Designing a minibinder against a Klebsiella regulatory protein

This site asks a binder to cover greasy and polar groups together. Its helices present aromatic and aliphatic side chains, which favor burial, beside serines, glutamines and backbone groups, which need hydrogen-bond partners once water is displaced.

The target, a regulatory protein from Klebsiella or possibly one domain of it, has this sequence: MAKTDEVVSAKMIPVVQGIVDWIEAHIFDTLSVSAIAKKSGYSHWYFQRQFAMVTGCTLASYVSRRKMTIATIYLTQTQASIQSISQCLGYEGQAAFCRTFHRHFGMSPTRYRRDTPGKESNLHIPCGWG

The starting binder is: SDDELEALYEEFKQLARLMFALFGPTGGPDDAELEADLDAFLKEFFSEIRKSGNYSPDYAFRLFLRLFVRFRRRWAARRLAQ

Co-folded model of the target and the binder:
């Protein structure tokens, strides 16, 4: 029963690809999972399930991981302030950015910058898309 | 100053390479076309820095992102036109 309901629809592969491309083009904006799913033209629940089946991760996790990968690059490769980084990644405030960063890396962005050599960074490739 | 410009150049050249690798189209243009696009982008970025006279990290970072977002949108449009 669950296997039949969870089969990837072949027509959804190009739809998910288009949404991934859209996310990457707008990654610096404030993005909500609901607004992203709405871009697909399908129900939010159906699209989010198909996204997870096609890509290997939830829509929310994909967006969060991409922003956090970018954040590590900015932290290690520039001297930009934490405030500027959070704003440019579309967070409503520095506190929200710092909570998300801590959840992913176990430390604050300020500590990460201090403790990570300037030539190292973490790269994230989207799940299932290479 | 020349020292400030040199430091910004090395920093943002490396950032541009990493951002192009992360956000450039997969299966995109050959290495020569990519290198020409990178060179053009960096020339525009540093021309704007020089005109402004502002070498602060936050200004440079915000300018970089504005130009990079514009570049990615043009790149995507060019690929769709093919």
């Amino acid at each position: 029963m669950a296997k039949t309901d969870e089969v990837v629809s072949a027509k959804m592969i190009p739809v998910v690809q288009g949404i991934v491309d859209w996310i990457e083009a707008h990654i610096f904006d404030t993005l909500s999972v609901s607004a992203i799913a709405k871009k697909s033209g399908y129900s939010h629940w159906y699209f989010q399930r198909q996204f997870a089946m096609v890509t290997g991760c939830t829509l929310a996790s994909y967006v969060s991981r991409r922003k956090m990968t970018i954040a590590t690059i900015y932290l290690t490769q520039t001297q930009a302030s934490i405030q500027s980084i959070s704003q440019c990644l579309g967070y409503e405030g520095q506190a929200a950015f710092c909570r998300t960063f801590h959840r992913h890396f176990g430390m604050s962005p300020t500590r990460y910058r201090r403790d990570t050599p300037g030539k190292e960074s973490n790269l994230h490739i989207p799940c299932g898309w290479g | 100053s020349d020292d400030e410009l040199e430091a910004l150049y090395e920093e943002f050249k490396q950032l541009a390479r990493l951002m192009f690798a992360l956000f450039g189209p997969t299966g995109g243009p050959d290495d020569a076309e990519l290198e020409a696009d990178l060179d053009a982008f960096l020339k525009e970025f540093f021309s704007e820095i020089r005109k402004s006279g502002n070498y602060s990290p936050d200004y440079a970072f915000r300018l970089f992102l504005r130009l990079f977002v514009r570049f990615r949108r043009r790149w995507a449009a060019r690929r769709l036109a093919q």

Every structure and every change in binding here is computed, not measured. Substitutions are always in the binder, and each design is compared with the parent, the best design up to that point.

Problem: Is F23A expected to be affinity-enhancing or affinity-reducing?

Solution: Expected to be reducing. In the parent, Phe23 on binder helix 1 rests against target Ile27 and Ile70. The variant cannot be placed reliably on the target, probably because a methyl group leaves bare the hydrophobic surface that the ring covers.

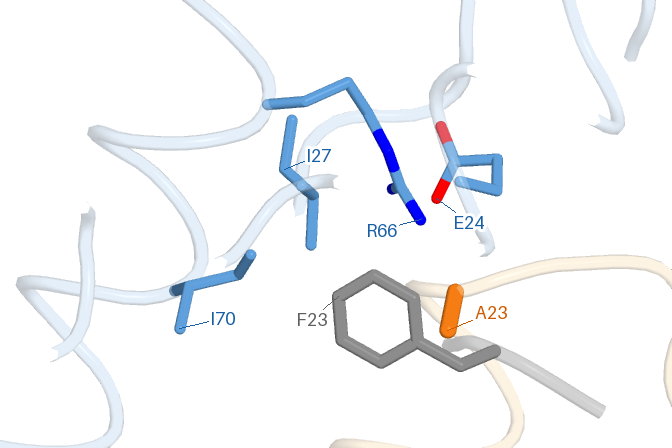
F23A, overlaid on the parent's pose near target Ile27 and Ile70, with the old side chain gray, the new one orange and target residues blue. The close-ups each come from a single predicted structure, whose polar contacts are dashed; the text follows the consensus of the predictions, so the two can differ.

Problem: Should L22K/D58G/R62Y be considered a downgrade from the parent?

Solution: Yes, a predicted downgrade, with no dependable pose. The parent's Leu22 lies against target Ile73 and Leu123, and its backbone hydrogen-bonds to target Arg66. On binder helix 3, Asp58 bonds to target Ser81 and Ser84, and Arg62 to that same Ser84. Losing these polar links could hurt, as could a lysine near an arginine, but the effects cannot be separated.

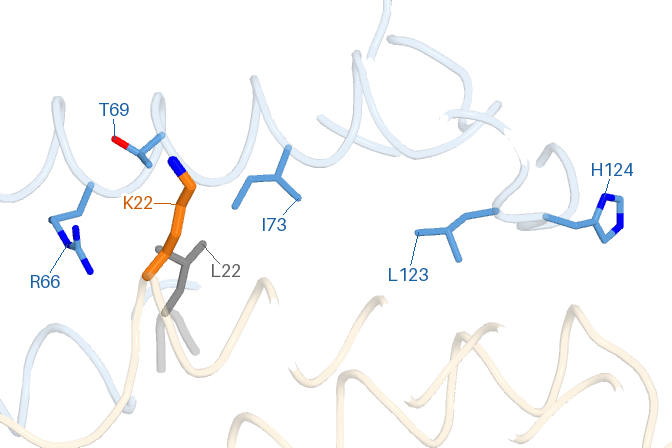
L22K beside target Arg66, Ile73 and Leu123.

Problem: Should we worry that L22T/F61W/L65W might harm binding?

Solution: Yes, binding is predicted to worsen, and the pose becomes uncertain. Besides shortening Leu22, this design enlarges two helix 3 residues: Phe61, which meets target Tyr74, Ala80, Ser84, Ile85 and Cys88, and Leu65, which meets target Phe28, Tyr74 and Cys88. Two tryptophans may overfill this surface, though neither is tested alone.

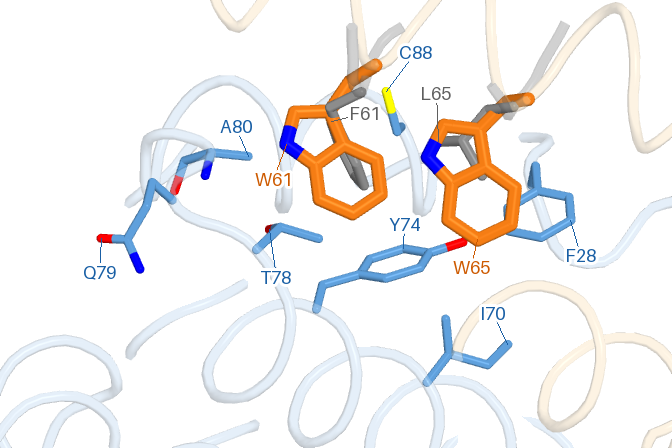
F61W and L65W, overlaid on the parent's pose near target Phe28, Tyr74 and Cys88.

Problem: Is D58R expected to raise or lower affinity?

Solution: Expected to lower it, leaving no reliable pose. Binder Asp58 hydrogen-bonds to the backbone and side chain of target Ser81, and to target Ser84. A carboxylate is well suited to accept such bonds, whereas arginine is a long donor and presumably cannot substitute.

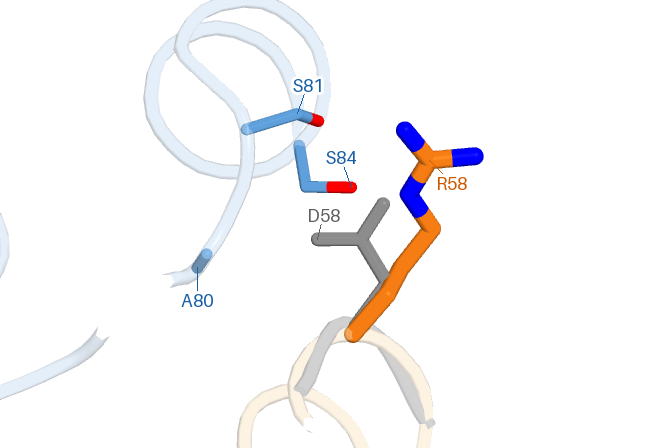
D58R, overlaid on the parent's pose near target Ala80, Ser81 and Ser84.

Problem: We would like to know whether Q14K/L18I/D58E is a downgrade.

Solution: Yes, the prediction is a downgrade, with no trustworthy placement. In the parent's helix 1, Gln14 grazes target Gln77 and Leu18 leans on it. Glutamate preserves the charge of binder Asp58 but may overreach the target serines. Either of the other substitutions could also be responsible.

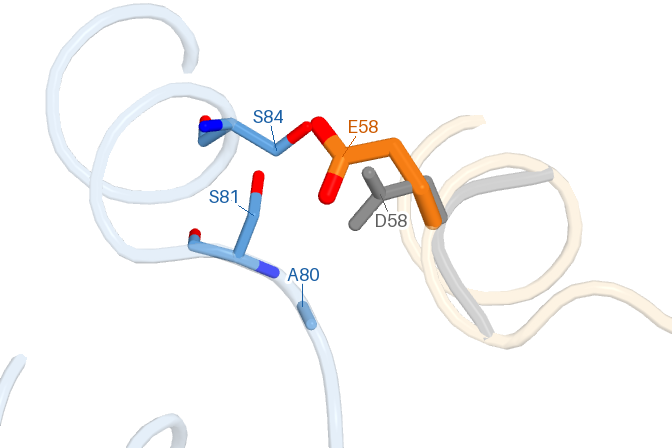
D58E, overlaid on the parent's pose near target Ala80, Ser81 and Ser84.

Problem: Is there reason to fear for binding with F61E?

Solution: Yes, predicted binding weakens, and no convincing pose emerges. Binder Phe61 occupies a largely nonpolar hollow lined by target Tyr74, Ala80, Ile85 and Cys88. A carboxylate there would probably lose its water without gaining a countercharge.

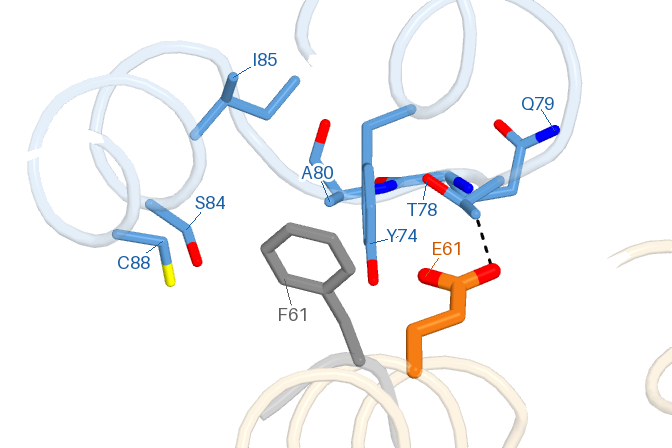
F61E among target Tyr74, Ala80, Ile85 and Cys88.

Problem: Is F61L expected to be affinity-enhancing or affinity-reducing?

Solution: Expected to be strongly enhancing. Binder Leu61 keeps the phenylalanine's contacts with target Tyr74, Ala80, Ile85 and Cys88 but lets go of target Ser84. Binder Asp58 now nestles against that serine, and binder Phe23 reaches target Phe28. A smaller side chain that remains hydrophobic seems to let the helices seat better. This design becomes the parent.

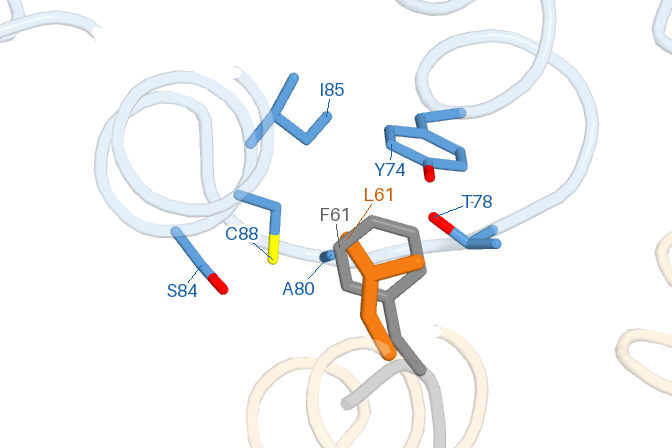
F61L among target Tyr74, Ala80, Ser84, Ile85 and Cys88.

Problem: Should E11K count as a downgrade from the parent?

Solution: Yes, a large predicted downgrade, without a credible pose. Glu11 on binder helix 1 only brushes target Gln77, Thr78 and Gln79, so its contacts do not explain the loss. The charge reversal may matter, either to the target or within the binder.

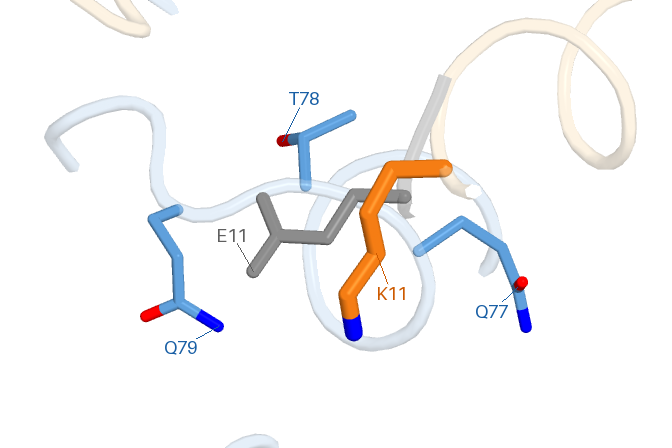
E11K beside target Gln77, Thr78 and Gln79.

Problem: Should we worry that R72L might damage binding?

Solution: Yes, binding is predicted to worsen sharply, and the pose is no longer dependable. Arg72 on binder helix 3 hydrogen-bonds to the backbone of target Glu24 and lies against target Phe28. Leucine cannot donate that bond, which probably anchors this end of the helix.

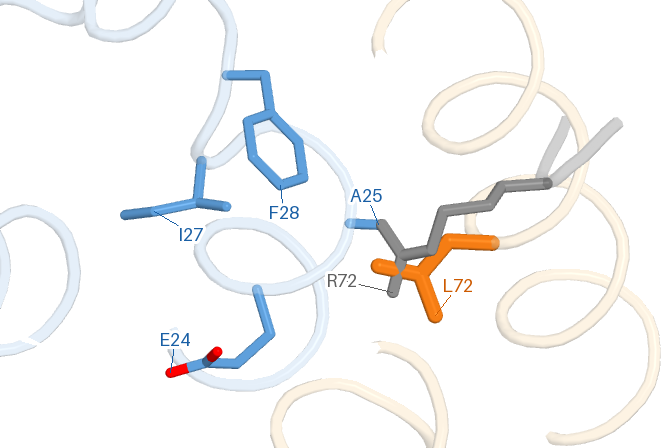
R72L beside target Glu24 and Phe28.

Problem: Is L63V/L65T/A76K expected to strengthen or weaken affinity?

Solution: Expected to strengthen it. Binder Thr65 retains the leucine's packing against target Phe28 and Cys88 and adds a hydrogen bond to target Tyr74. Also on helix 3, position 63 stays off the target, and Lys76 newly skims target Asp21. Binder Met19 and Phe23 leave target Phe28, and Phe23 gains target Arg66. The threonine hydroxyl is a plausible cause, but it is not isolated. All three substitutions pass into the new parent.

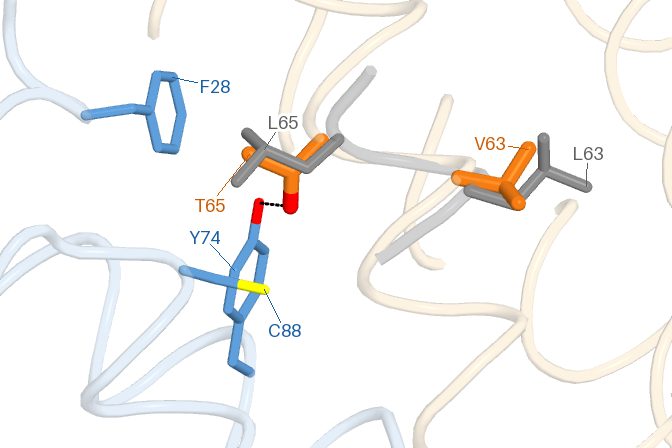
L65T and L63V, with target Phe28, Tyr74 and Cys88.

Problem: We would like to know whether Q14T is a step down.

Solution: No, it is predicted to be essentially a lateral move. At binder position 14, glutamine and threonine alike only graze target Gln77, so little seems to be at stake. The parent stays.

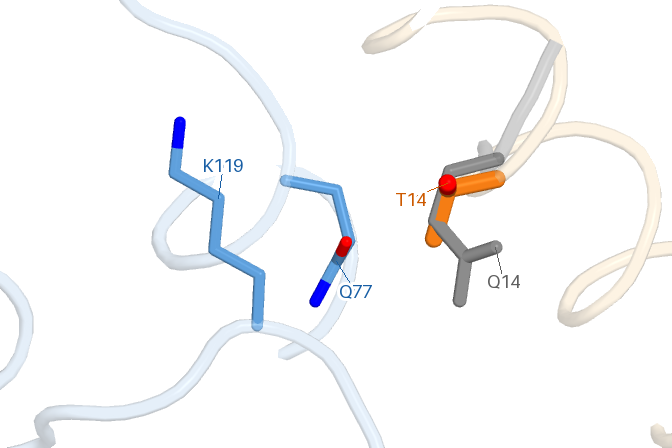
Q14T near target Gln77 and Lys119.

Problem: Might Q14T/L22S/P57D put binding at risk?

Solution: No, predicted binding hardly moves. Binder Ser22 trades the leucine's packing on target Ile73 for glancing contact with it and target Pro126, while Thr14 skims target Gln77 and Lys119. On binder helix 3, Asp57 keeps the proline's contact with target Gln79, adds target Ala80 and bonds to the Gln79 backbone, as binder Glu11 now does too. Gains and losses may cancel, and the parent stays.

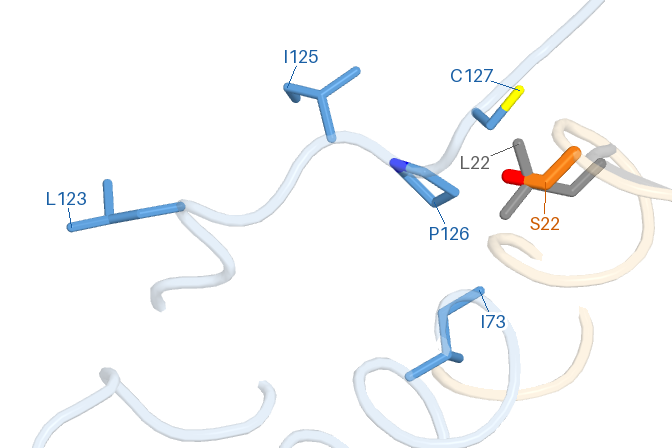
L22S near target Ile73, Leu123 and Pro126.

Problem: Is L22S alone expected to be affinity-enhancing or affinity-reducing?

Solution: Expected to be neither. Binder Ser22 gives up target Ile73 but hydrogen-bonds to target Arg66 through both backbone and side chain. Polar bonding appears to repay the lost packing, without displacing the parent.

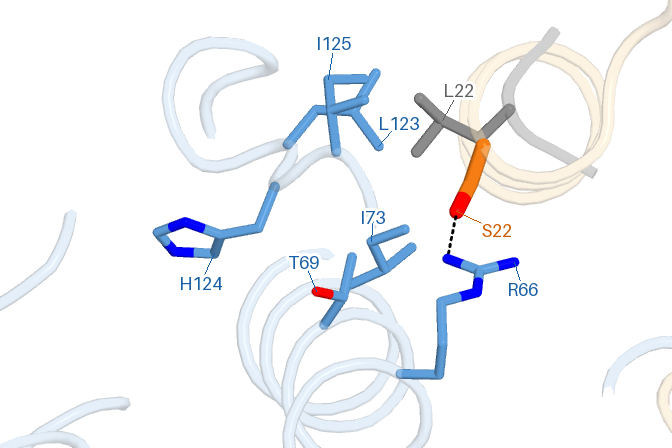
L22S near target Arg66, Thr69 and Ile73.

Problem: Should V69Q be considered a downgrade?

Solution: No, the prediction is about level, and the parent stays. Like valine, Gln69 on binder helix 3 rests on target Phe28, and it adds a hydrogen bond to target Asp29. Binder Arg73 gains a salt bridge to that aspartate and a bond to the backbone of target Ala25. These links may merely replace bonds to water.

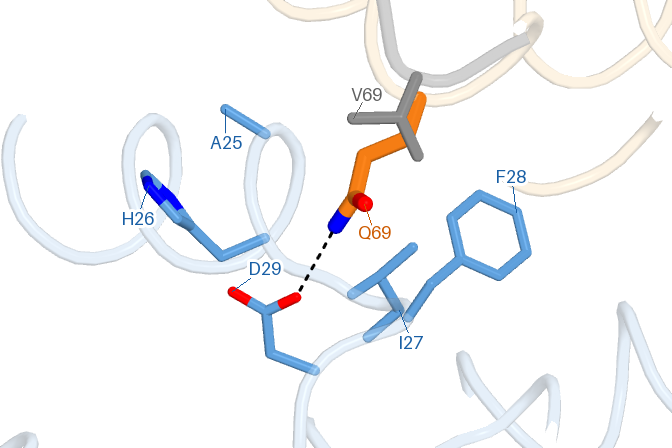
V69Q beside target Phe28 and Asp29.

Problem: Should we be concerned about binding with L15A/L22S/I49L?

Solution: No, the modelled binding is about the same. The parent's Leu15, on helix 1, presses on target Tyr74 and Gln77, whereas alanine only brushes target Ile73 and Gln77. Binder Met19 gains target Phe28 and binder Phe64 gains target Tyr74, perhaps compensating. Ser22 again bonds to target Arg66, and position 49, on binder helix 2, stays off the target. Nothing is carried forward.

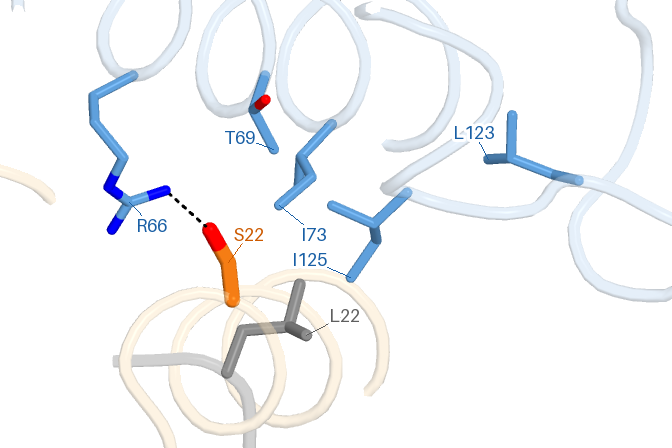
L22S beside target Arg66, Ile73 and Leu123.

Problem: Is L61F/V69F/R73K expected to raise or lower affinity?

Solution: Expected to lower it greatly. Binder Phe61 regains target Ser84, and Phe69 touches target Ala25 as well as Phe28. Lys73 loses the arginine's faint contact with target Ala25 and His26. Binder Asp58 gains a bond to target Ser84, but binder Phe12 leaves target Thr78. The earlier F61L result makes the restored ring the main suspect, although the other substitutions may contribute.

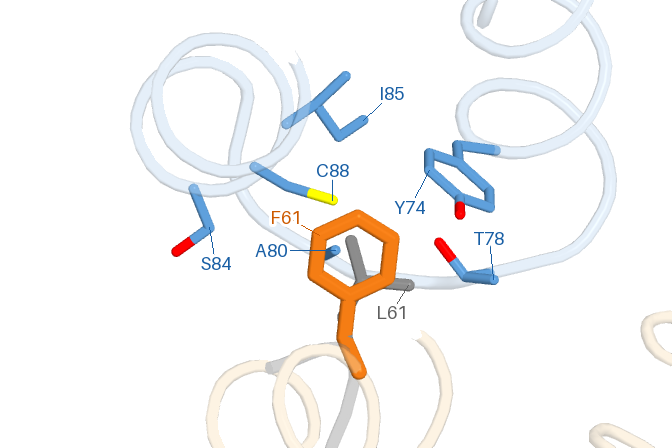
L61F among target Tyr74, Ala80, Ser84, Ile85 and Cys88.

Problem: We would like to know whether E11D/L15M/F23Y is a downgrade.

Solution: No, a lateral move is predicted, and the parent stays. Binder Asp11 preserves the glutamate's charge and light contacts. Met15 adds target Ile73 and Thr78 to the leucine's partners, while Tyr23 keeps target Ile70 but loses target Arg66. Each replacement resembles the original, which may explain the tolerance.

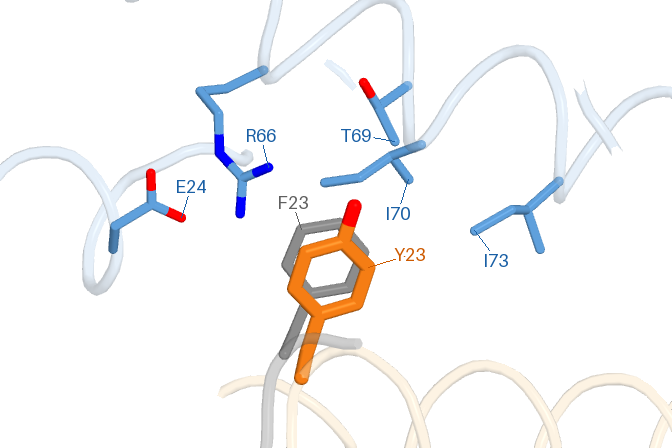
F23Y near target Arg66, Ile70 and Ile73.

Problem: Should we worry that G27D might harm binding?

Solution: No, it is predicted to leave binding alone. Position 27 lies in a binder loop, and neither glycine nor aspartate makes lasting contact with the target. The parent stays.

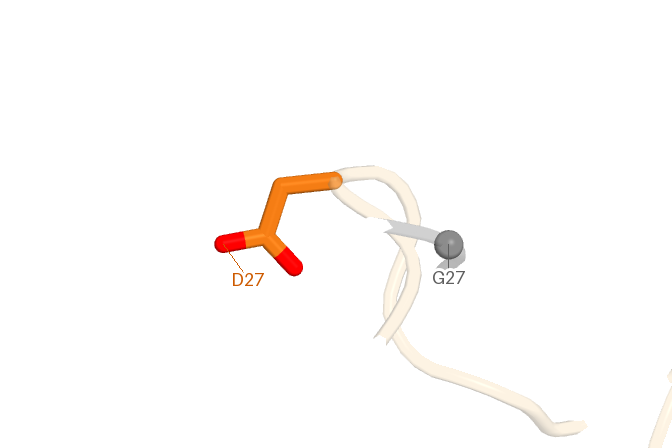
G27D, with the parent overlaid on the new pose and no target residue close enough to draw.

The best design overall carries F61L/L63V/L65T/A76K. It is predicted to bind far better than the start, with a confidently modelled interface, and its sequence is: SDDELEALYEEFKQLARLMFALFGPTGGPDDAELEADLDAFLKEFFSEIRKSGNYSPDYALRVFTRLFVRFRRRWKARRLAQ

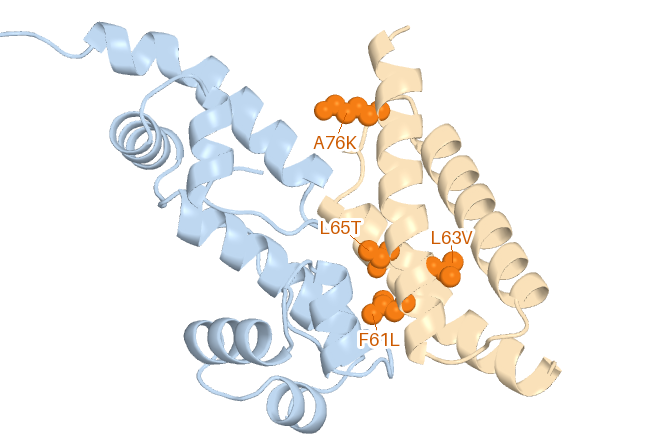
The whole final complex, with the target pale blue, the binder pale orange and side chains that differ from the start as orange spheres.

The predictions favor a binder that lays two helices across target Tyr74 and its neighbors. On binder helix 3, the clearest preference is leucine at 61, rather than phenylalanine or glutamate, for the hollow formed by target Tyr74, Ala80, Ile85 and Cys88. They also favor Asp58 facing target Ser81 and Arg72 reaching the backbone of target Glu24. Threonine at 65 can both pack and hydrogen-bond, though its benefit appears only alongside other substitutions. Binder Phe68 and Val69 cover target Phe28.

On binder helix 1, the predictions favor an aromatic ring at 23 over target Ile70 and an acidic residue at 11, with Phe12, Leu15, Leu18 and Met19 supplying further packing. Binder positions 14, 22, 27 and 69 accept the polar replacements threonine, serine, aspartate and glutamine, respectively, without predicted gain. The models argue against alanine at 23, charge reversal at 11 or 58, leucine at 72, and extra bulk or charge at 61.